# Redesigning a nanobody surface against KhpA

The target is the RNA-binding protein KhpA from the Terrabacteria group, and the binder is a nanobody. Each is numbered sequentially along its chain.

Target sequence: MKELIEYLVKELVSQPEAVTVTHEKSHQGDVYEIHVAPPDAGKVIGRGGKVANSLRTLVKAAVSKTHGRASVEIVTD

Starting binder, the first template: EVQLLESGGGLVQPGGSLRLSCAASGRGLDIYEMGWFRQAPGKGREFVATIYWSDGSTYYGDSVKGRFTISRDNSKNTAYLQMNSLRAEDTAVYYCAAIIIGRLPGGREKYSQYWGQGTQVTVSS

Modelled complex:
Amino acid sequence: MKELIEYLVKELVSQPEAVTVTHEKSHQGDVYEIHVAPPDAGKVIGRGGKVANSLRTLVKAAVSKTHGRASVEIVTD
Amino acid sequence: EVQLLESGGGLVQPGGSLRLSCAASGRGLDIYEMGWFRQAPGKGREFVATIYWSDGSTYYGDSVKGRFTISRDNSKNTAYLQMNSLRAEDTAVYYCAAIIIGRLPGGREKYSQYWGQGTQVTVSS
Repeated sequence: MKELIEYLVKELVSQPEAVTVTHEKSHQGDVYEIHVAPPDAGKVIGRGGKVANSLRTLVKAAVSKTHGRASVEIVTD
Repeated sequence: EVQLLESGGGLVQPGGSLRLSCAASGRGLDIYEMGWFRQAPGKGREFVATIYWSDGSTYYGDSVKGRFTISRDNSKNTAYLQMNSLRAEDTAVYYCAAIIIGRLPGGREKYSQYWGQGTQVTVSS
């Protein structure tokens, strides 16, 4: 999952070399953090959060069979 | 903790108007953008409108452009959606959405999306 997100995000941004995706499993569920260069935050969010929402939907579909919860956060370093 | 408090929905005749409000509550909020999505029965969520907090830029979905206007009040952390010339196909639950910037250690920033509870809008004669 994180490799797929990383691939998709690299296609959206101006600095693909700065893209990393981390995945943490906690008692609250799966958290995917998408790290991008600061100027690229808006490209990953999209207007109204449409892109971020699509990414969250993809992640939630992947974990639905395990009764898992998932979240997607965008972080700039 | 960020909460989005929505109001302003209801029942209205075709051609009528409604104004939705969405107020963000929480400590030290740094709003990136606020807007609305809507969901009609049996359909997915559709983007309606958004406003960016830094410069007030607005964007609209094709089905509502020219009829809906989004605005904001920075001092109240509130967005407004003025819906004019309402049609039966505008009937949906309208969900406020906000992107909030959080500060992390080391000068990092986290962009998180929050959703309101949804407000029913019904356009019927």

Every structure, contact and outcome below is computed from predicted complexes and judged at the interface; none is measured.

## Y59E + L104V

The first candidate carries Y59E + L104V, and it is predicted to bind more weakly than the template. In the template, Y59 in CDR2 rests against the target's R47, while L104 in CDR3 packs against V75 on a target strand. With both changes made, neither new side chain is placed with confidence. V104 is still greasy but smaller, so it may fill the space beside V75 less well. The pair was changed together, so the loss can't be assigned to either one. The template stays.

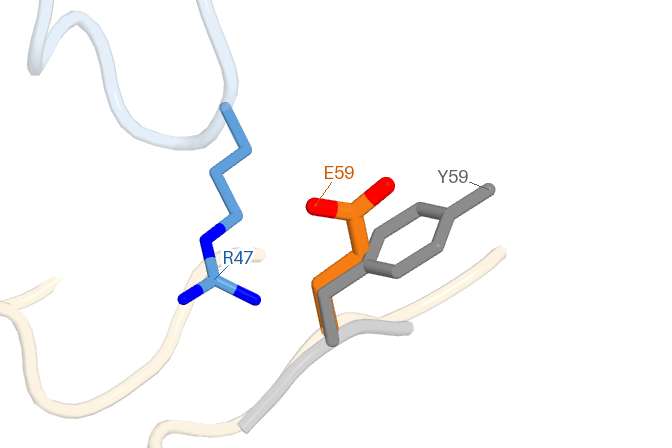
Y59E beside the target's R47, with the old side chain in gray, the new one in orange and the target in blue. Dashes in these pictures mark polar contacts in a single prediction; only those that persist from model to model count as bonds in the text.

## Q113I

Q113I likely makes a looser binder than the template. Q113 lies late in CDR3, where its polar side chain hydrogen-bonds to the target's R56. Isoleucine cannot form a hydrogen bond through its side chain, and the model gives it no dependable position. Losing that polar partner for R56 probably accounts for the predicted drop, and since this is a single change, the drop belongs to position 113. The template stays.

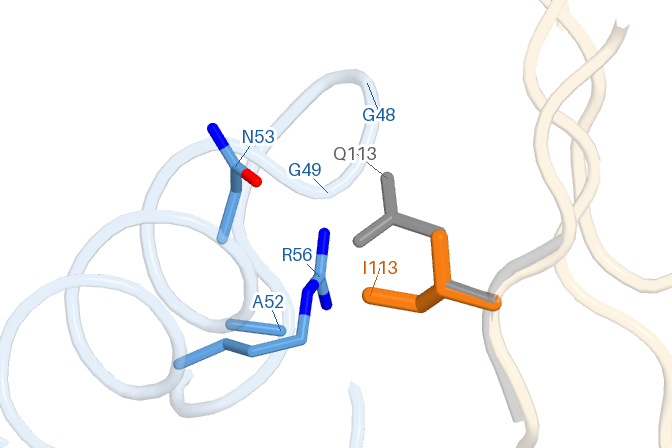
Q113I laid onto the earlier pose, near the target's G48, G49, A52, N53 and R56.

## T50L + R108L

Following T50L + R108L, the candidate is predicted to bind the target far more weakly. T50 in CDR2 sits against G48 of the target's glycine-rich loop, and R108 in CDR3 lies against D77 at the end of the target chain. Neither leucine settles into a trustworthy position. R108L removes a positive charge next to an acidic residue, which plausibly hurts, but T50L may do as much harm or more. This candidate alone cannot separate them. The template is unchanged.

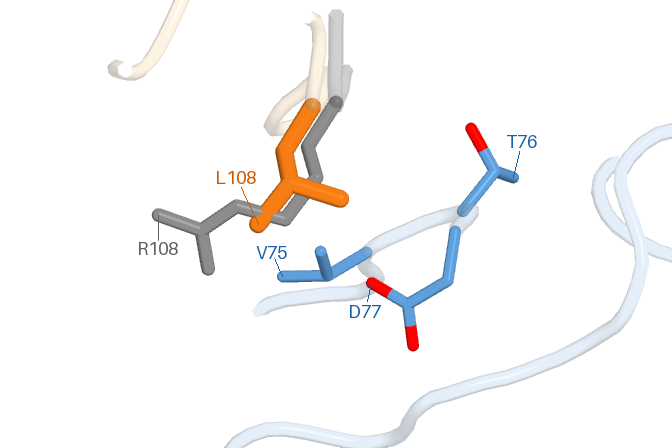
R108L laid onto the earlier pose, near the target's V75, T76 and D77.

## T50K

When T50K is applied, contact with the target should weaken greatly. This change stands alone, so the large predicted loss belongs to position 50. The small threonine packs on G48 in the template, whereas the lysine has no reliable placement. Lysine is much longer, and it brings a positive charge close to the target's own R47, so crowding, repulsion or both may be at work. The template stays.

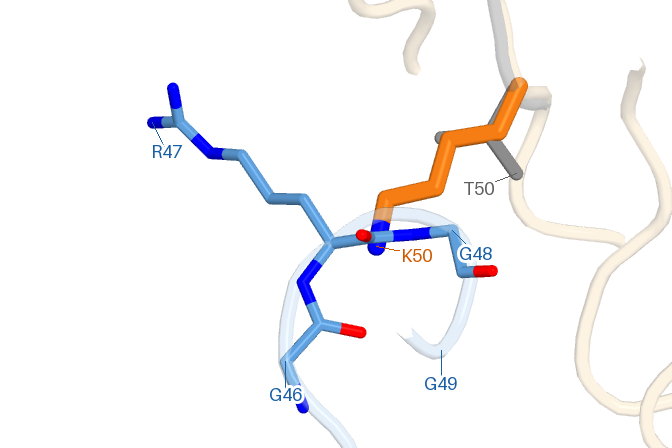
T50K laid onto the earlier pose, near the target's G46, R47, G48 and G49.

## Y59D

The next candidate, Y59D, is predicted to bind about as strongly as the template. The tyrosine's packing on R47 gives way to an aspartate that still touches R47 and also forms a salt bridge with it. The neighboring binder residue Y60 gains a hydrogen bond to R47 through its backbone. Opposite charges attract, but the aspartate gives up the tyrosine's broad aromatic surface, and the two effects may roughly cancel. With no clear gain, the change is not carried forward.

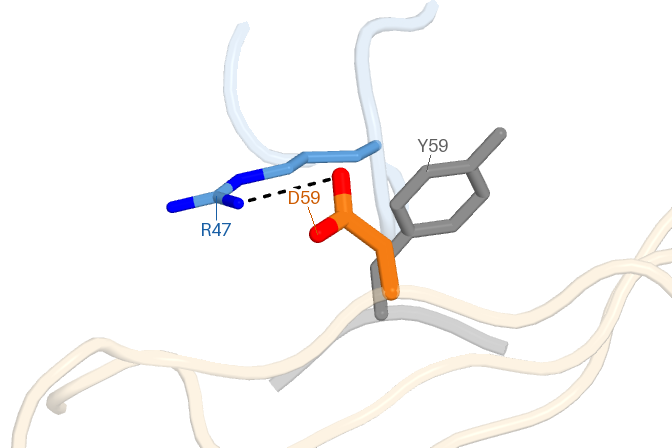
Y59D beside the target's R47.

## I99T + E109K

I99T + E109K likely makes the binder neither tighter nor looser than the template. Both positions are in CDR3. I99 packs on the target's I45, and T99 keeps only a faint contact there. Position 109 pairs with T76 backbone to backbone, and that pairing survives the change to lysine. Elsewhere, the binder's E33 gains a hydrogen bond to the backbone of G49, while F47 loses its packing on G48. These small gains and losses may offset one another. The template stays.

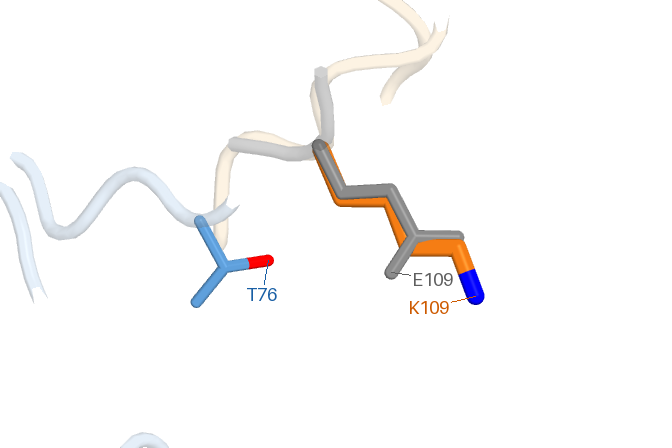
E109K beside the target's T76.

## Y52T + Y59Q

Following Y52T + Y59Q, the candidate is predicted to bind more weakly. Both tyrosines belong to CDR2: Y52 only grazes G46, R47 and G48, while Y59 packs on R47. Neither replacement is confidently positioned. Two aromatic rings are lost together, and glutamine lacks the charge that would let it form a salt bridge with R47 as aspartate did. How the loss divides between the two positions is unknown. The template stays.

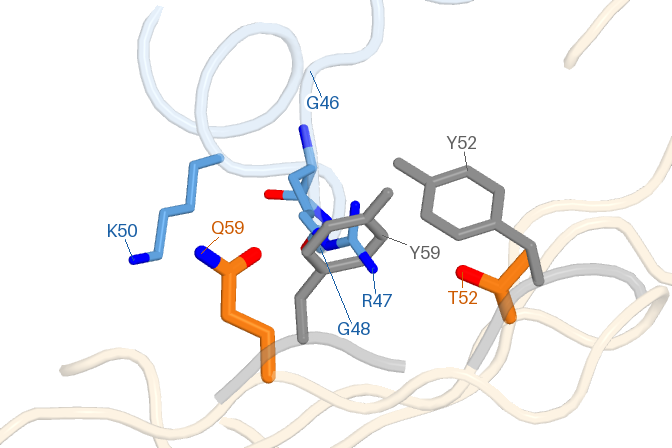
Y59Q and Y52T near the target's G46, R47, G48 and K50.

## Y111V

When Y111V is applied, contact with the target should weaken greatly. Y111 in CDR3 packs on A41, I45 and I74, and its backbone hydrogen-bonds to that of I74. Valine is hydrophobic too, but much smaller and not aromatic, and the model finds no dependable position for it. The likely reason is that valine cannot cover the same greasy patch. As a single change, it marks Y111 as a residue the predicted interface leans on heavily. The template stays.

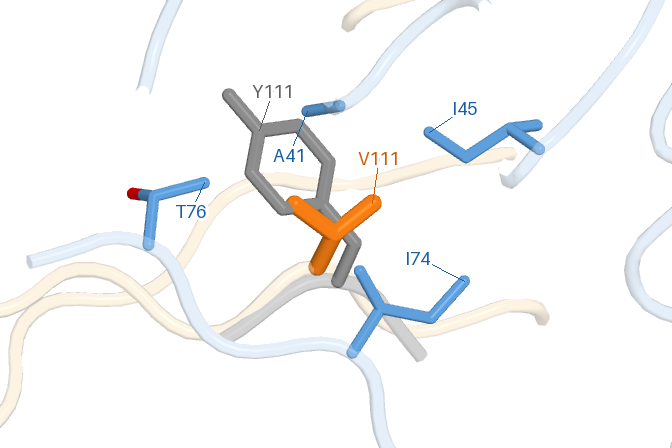
Y111V near the target's A41, I45, I74 and T76.

## Y52E + Y59W

The candidate with Y52E + Y59W is predicted to bind far more weakly than the template. Neither new residue has a trustworthy position near the G46–G48 loop. Tryptophan keeps an aromatic ring at position 59, so aromaticity there is evidently not enough to rescue the pair. Its extra bulk may not fit, or the glutamate at 52 may be the problem; the contacts don't say which. The template stays.

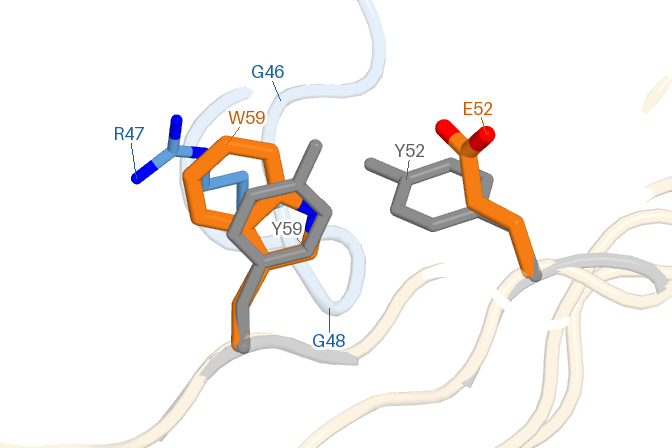
Y59W and Y52E laid onto the earlier pose, near the target's G46, R47 and G48.

## E33Q + I99T

E33Q + I99T likely makes a tighter binder than the template. E33 in CDR1 hydrogen-bonds to the backbone of G48. Q33 keeps that bond and adds one to the backbone of G46, still packing on G48. T99 only lightly touches I45 and G49, and F47 again loses its packing on G48. The added hydrogen bond from the uncharged glutamine is the likeliest source of the gain, though I99T could contribute. Both changes enter the template.

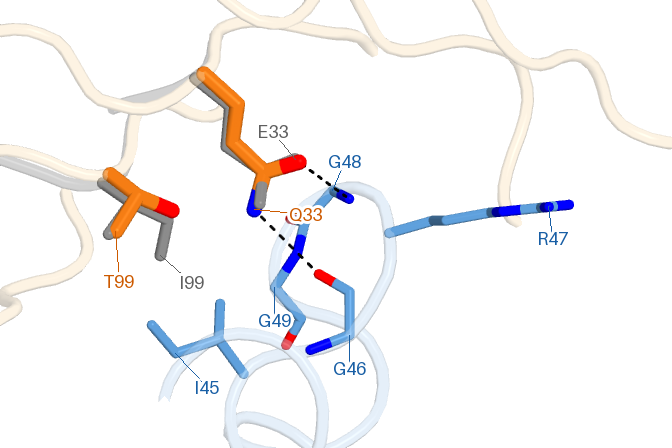
E33Q and I99T near the target's I45, G46, R47, G48 and G49.

## Y32W + Y59K

Following Y32W + Y59K, the candidate is predicted to bind more weakly than the new template. In CDR1, W32 still packs on I45 and adds contact with G42. K59 still touches R47, but it sets one positive charge against another, a plausible cause of the loss. The extra tryptophan contact does not make up for it, and W32 may carry costs of its own. The template keeps both tyrosines.

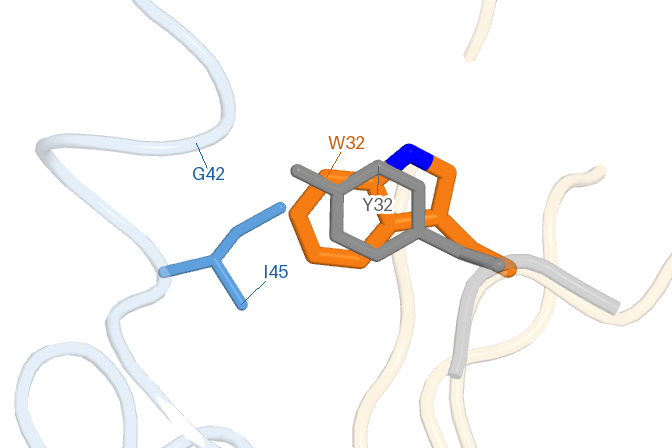
Y32W near the target's G42 and I45.

## L104I + E109K

When L104I + E109K is applied, contact with the target should strengthen. Yet the listed contacts look the same: I104 packs on V75 as L104 did, and K109 keeps the backbone pairing with T76. They therefore don't explain the gain. One possibility is that lysine's positive charge suits a stretch of target that includes the acidic E73 and D77. Neither change is isolated, and both enter the template.

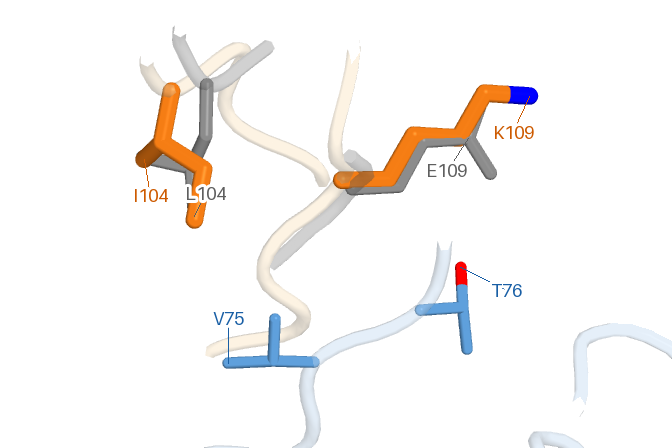
E109K and L104I near the target's V75 and T76.

## I104Q + Y111R

The candidate with I104Q + Y111R is predicted to bind far more weakly than the template. I104 packs on V75, and Y111 covers A41, I45 and I74. Both replacements are polar, one of them charged, and neither is placed with confidence. Polar side chains are a poor match for these hydrophobic target residues. Y111V already points to position 111 as sensitive, but the share due to I104Q is unknown. The template stays.

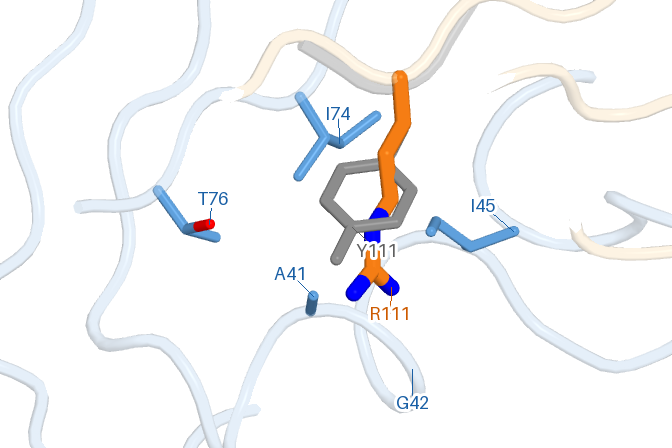
Y111R laid onto the earlier pose, near the target's A41, G42, I45, I74 and T76.

## R108K + Q113W

R108K + Q113W likely makes a much looser binder than the template. In the current template, R108 packs on V75, T76 and D77, and Q113 packs on A52. K108 keeps its charge but touches only V75, while W113 packs on A52 and R56. The shorter reach of lysine may cost the contact with D77, and the bulky tryptophan may fit poorly despite its added contact. The two effects can't be separated. The template stays.

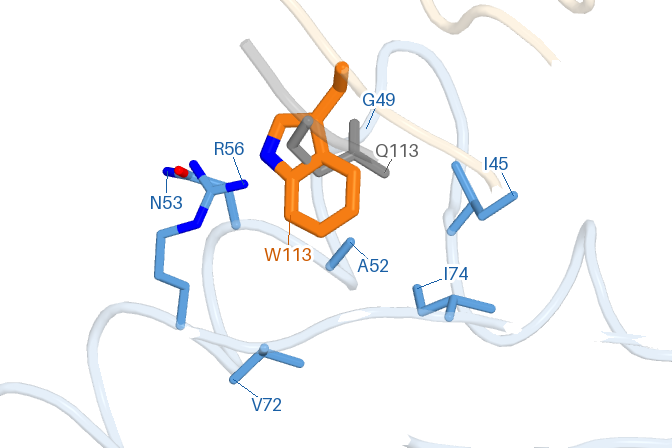
Q113W near the target's I45, G49, A52, N53, R56, V72 and I74.

## T50F + K109R

Following T50F + K109R, the candidate is predicted to bind far more weakly. F50 packs on R47 and G48 just as T50 does, and R109 keeps the backbone pairing with T76, so the contacts don't show why. Since T50K alone is also costly, excess size at position 50 is a reasonable suspect, though K109R is not cleared. The template stays.

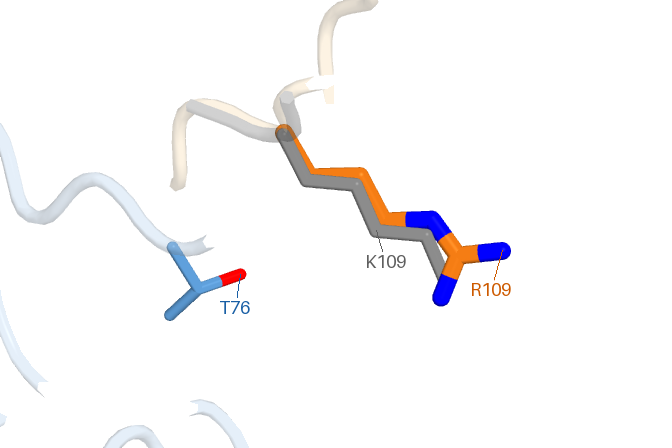
K109R beside the target's T76.

## D30R

When D30R is applied, contact with the target should strengthen, even though residue 30 in CDR1 has no steady target contact before or after. The change swaps a negative charge for a positive one, so a longer-range charge effect or a subtle shift in the loop is possible, but the contacts don't explain the gain. As a single change, it earns the credit itself, and it enters the template.

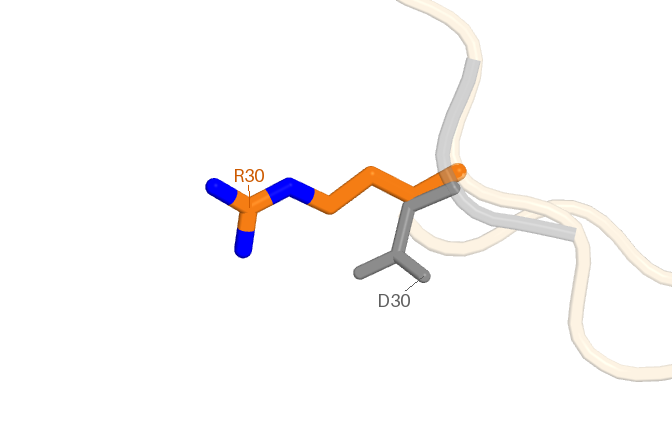
D30R on the binder, with no target residue close enough to be drawn.

## The final design

The last template is the best overall, predicted to bind far more strongly than the starting binder. It carries D30R, E33Q, I99T, L104I and E109K, and its modelled interface is held with moderate confidence.

Final binder: EVQLLESGGGLVQPGGSLRLSCAASGRGLRIYQMGWFRQAPGKGREFVATIYWSDGSTYYGDSVKGRFTISRDNSKNTAYLQMNSLRAEDTAVYYCAATIIGRIPGGRKKYSQYWGQGTQVTVSS

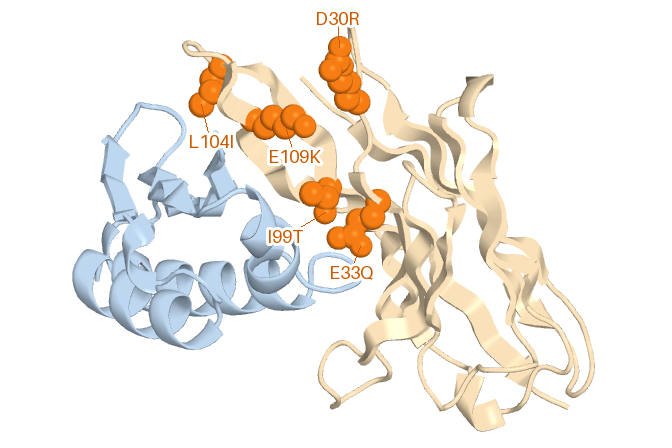
The whole final complex, target pale blue and binder pale orange, with the changed side chains as orange spheres.

## What this target wants from a binder

The predictions favor a large aromatic at 111, where Y111 covers A41, I45 and I74; valine alone is very costly, and arginine fails in a pair. They favor a small residue at 50 against the glycine-rich loop: lysine alone is very costly, and leucine and phenylalanine appear only in poor pairs.

Near R47, position 59 suits tyrosine or aspartate. Glutamate, glutamine, tryptophan and lysine all sit in weaker pairs, so a negative charge alone is no guarantee. At 33, a neutral glutamine that can hydrogen-bond to the loop's backbone looks best, though it was tested only with I99T.

Along the strand, the predictions favor a branched hydrophobic residue at 104 beside V75, arginine at 108 near D77, and lysine at 109, all judged only in combinations. Keeping Q113 polar is better supported, since isoleucine alone weakens binding. Finally, D30R is a reminder that a residue outside the contact list can still matter, and that visible contacts are only part of the prediction.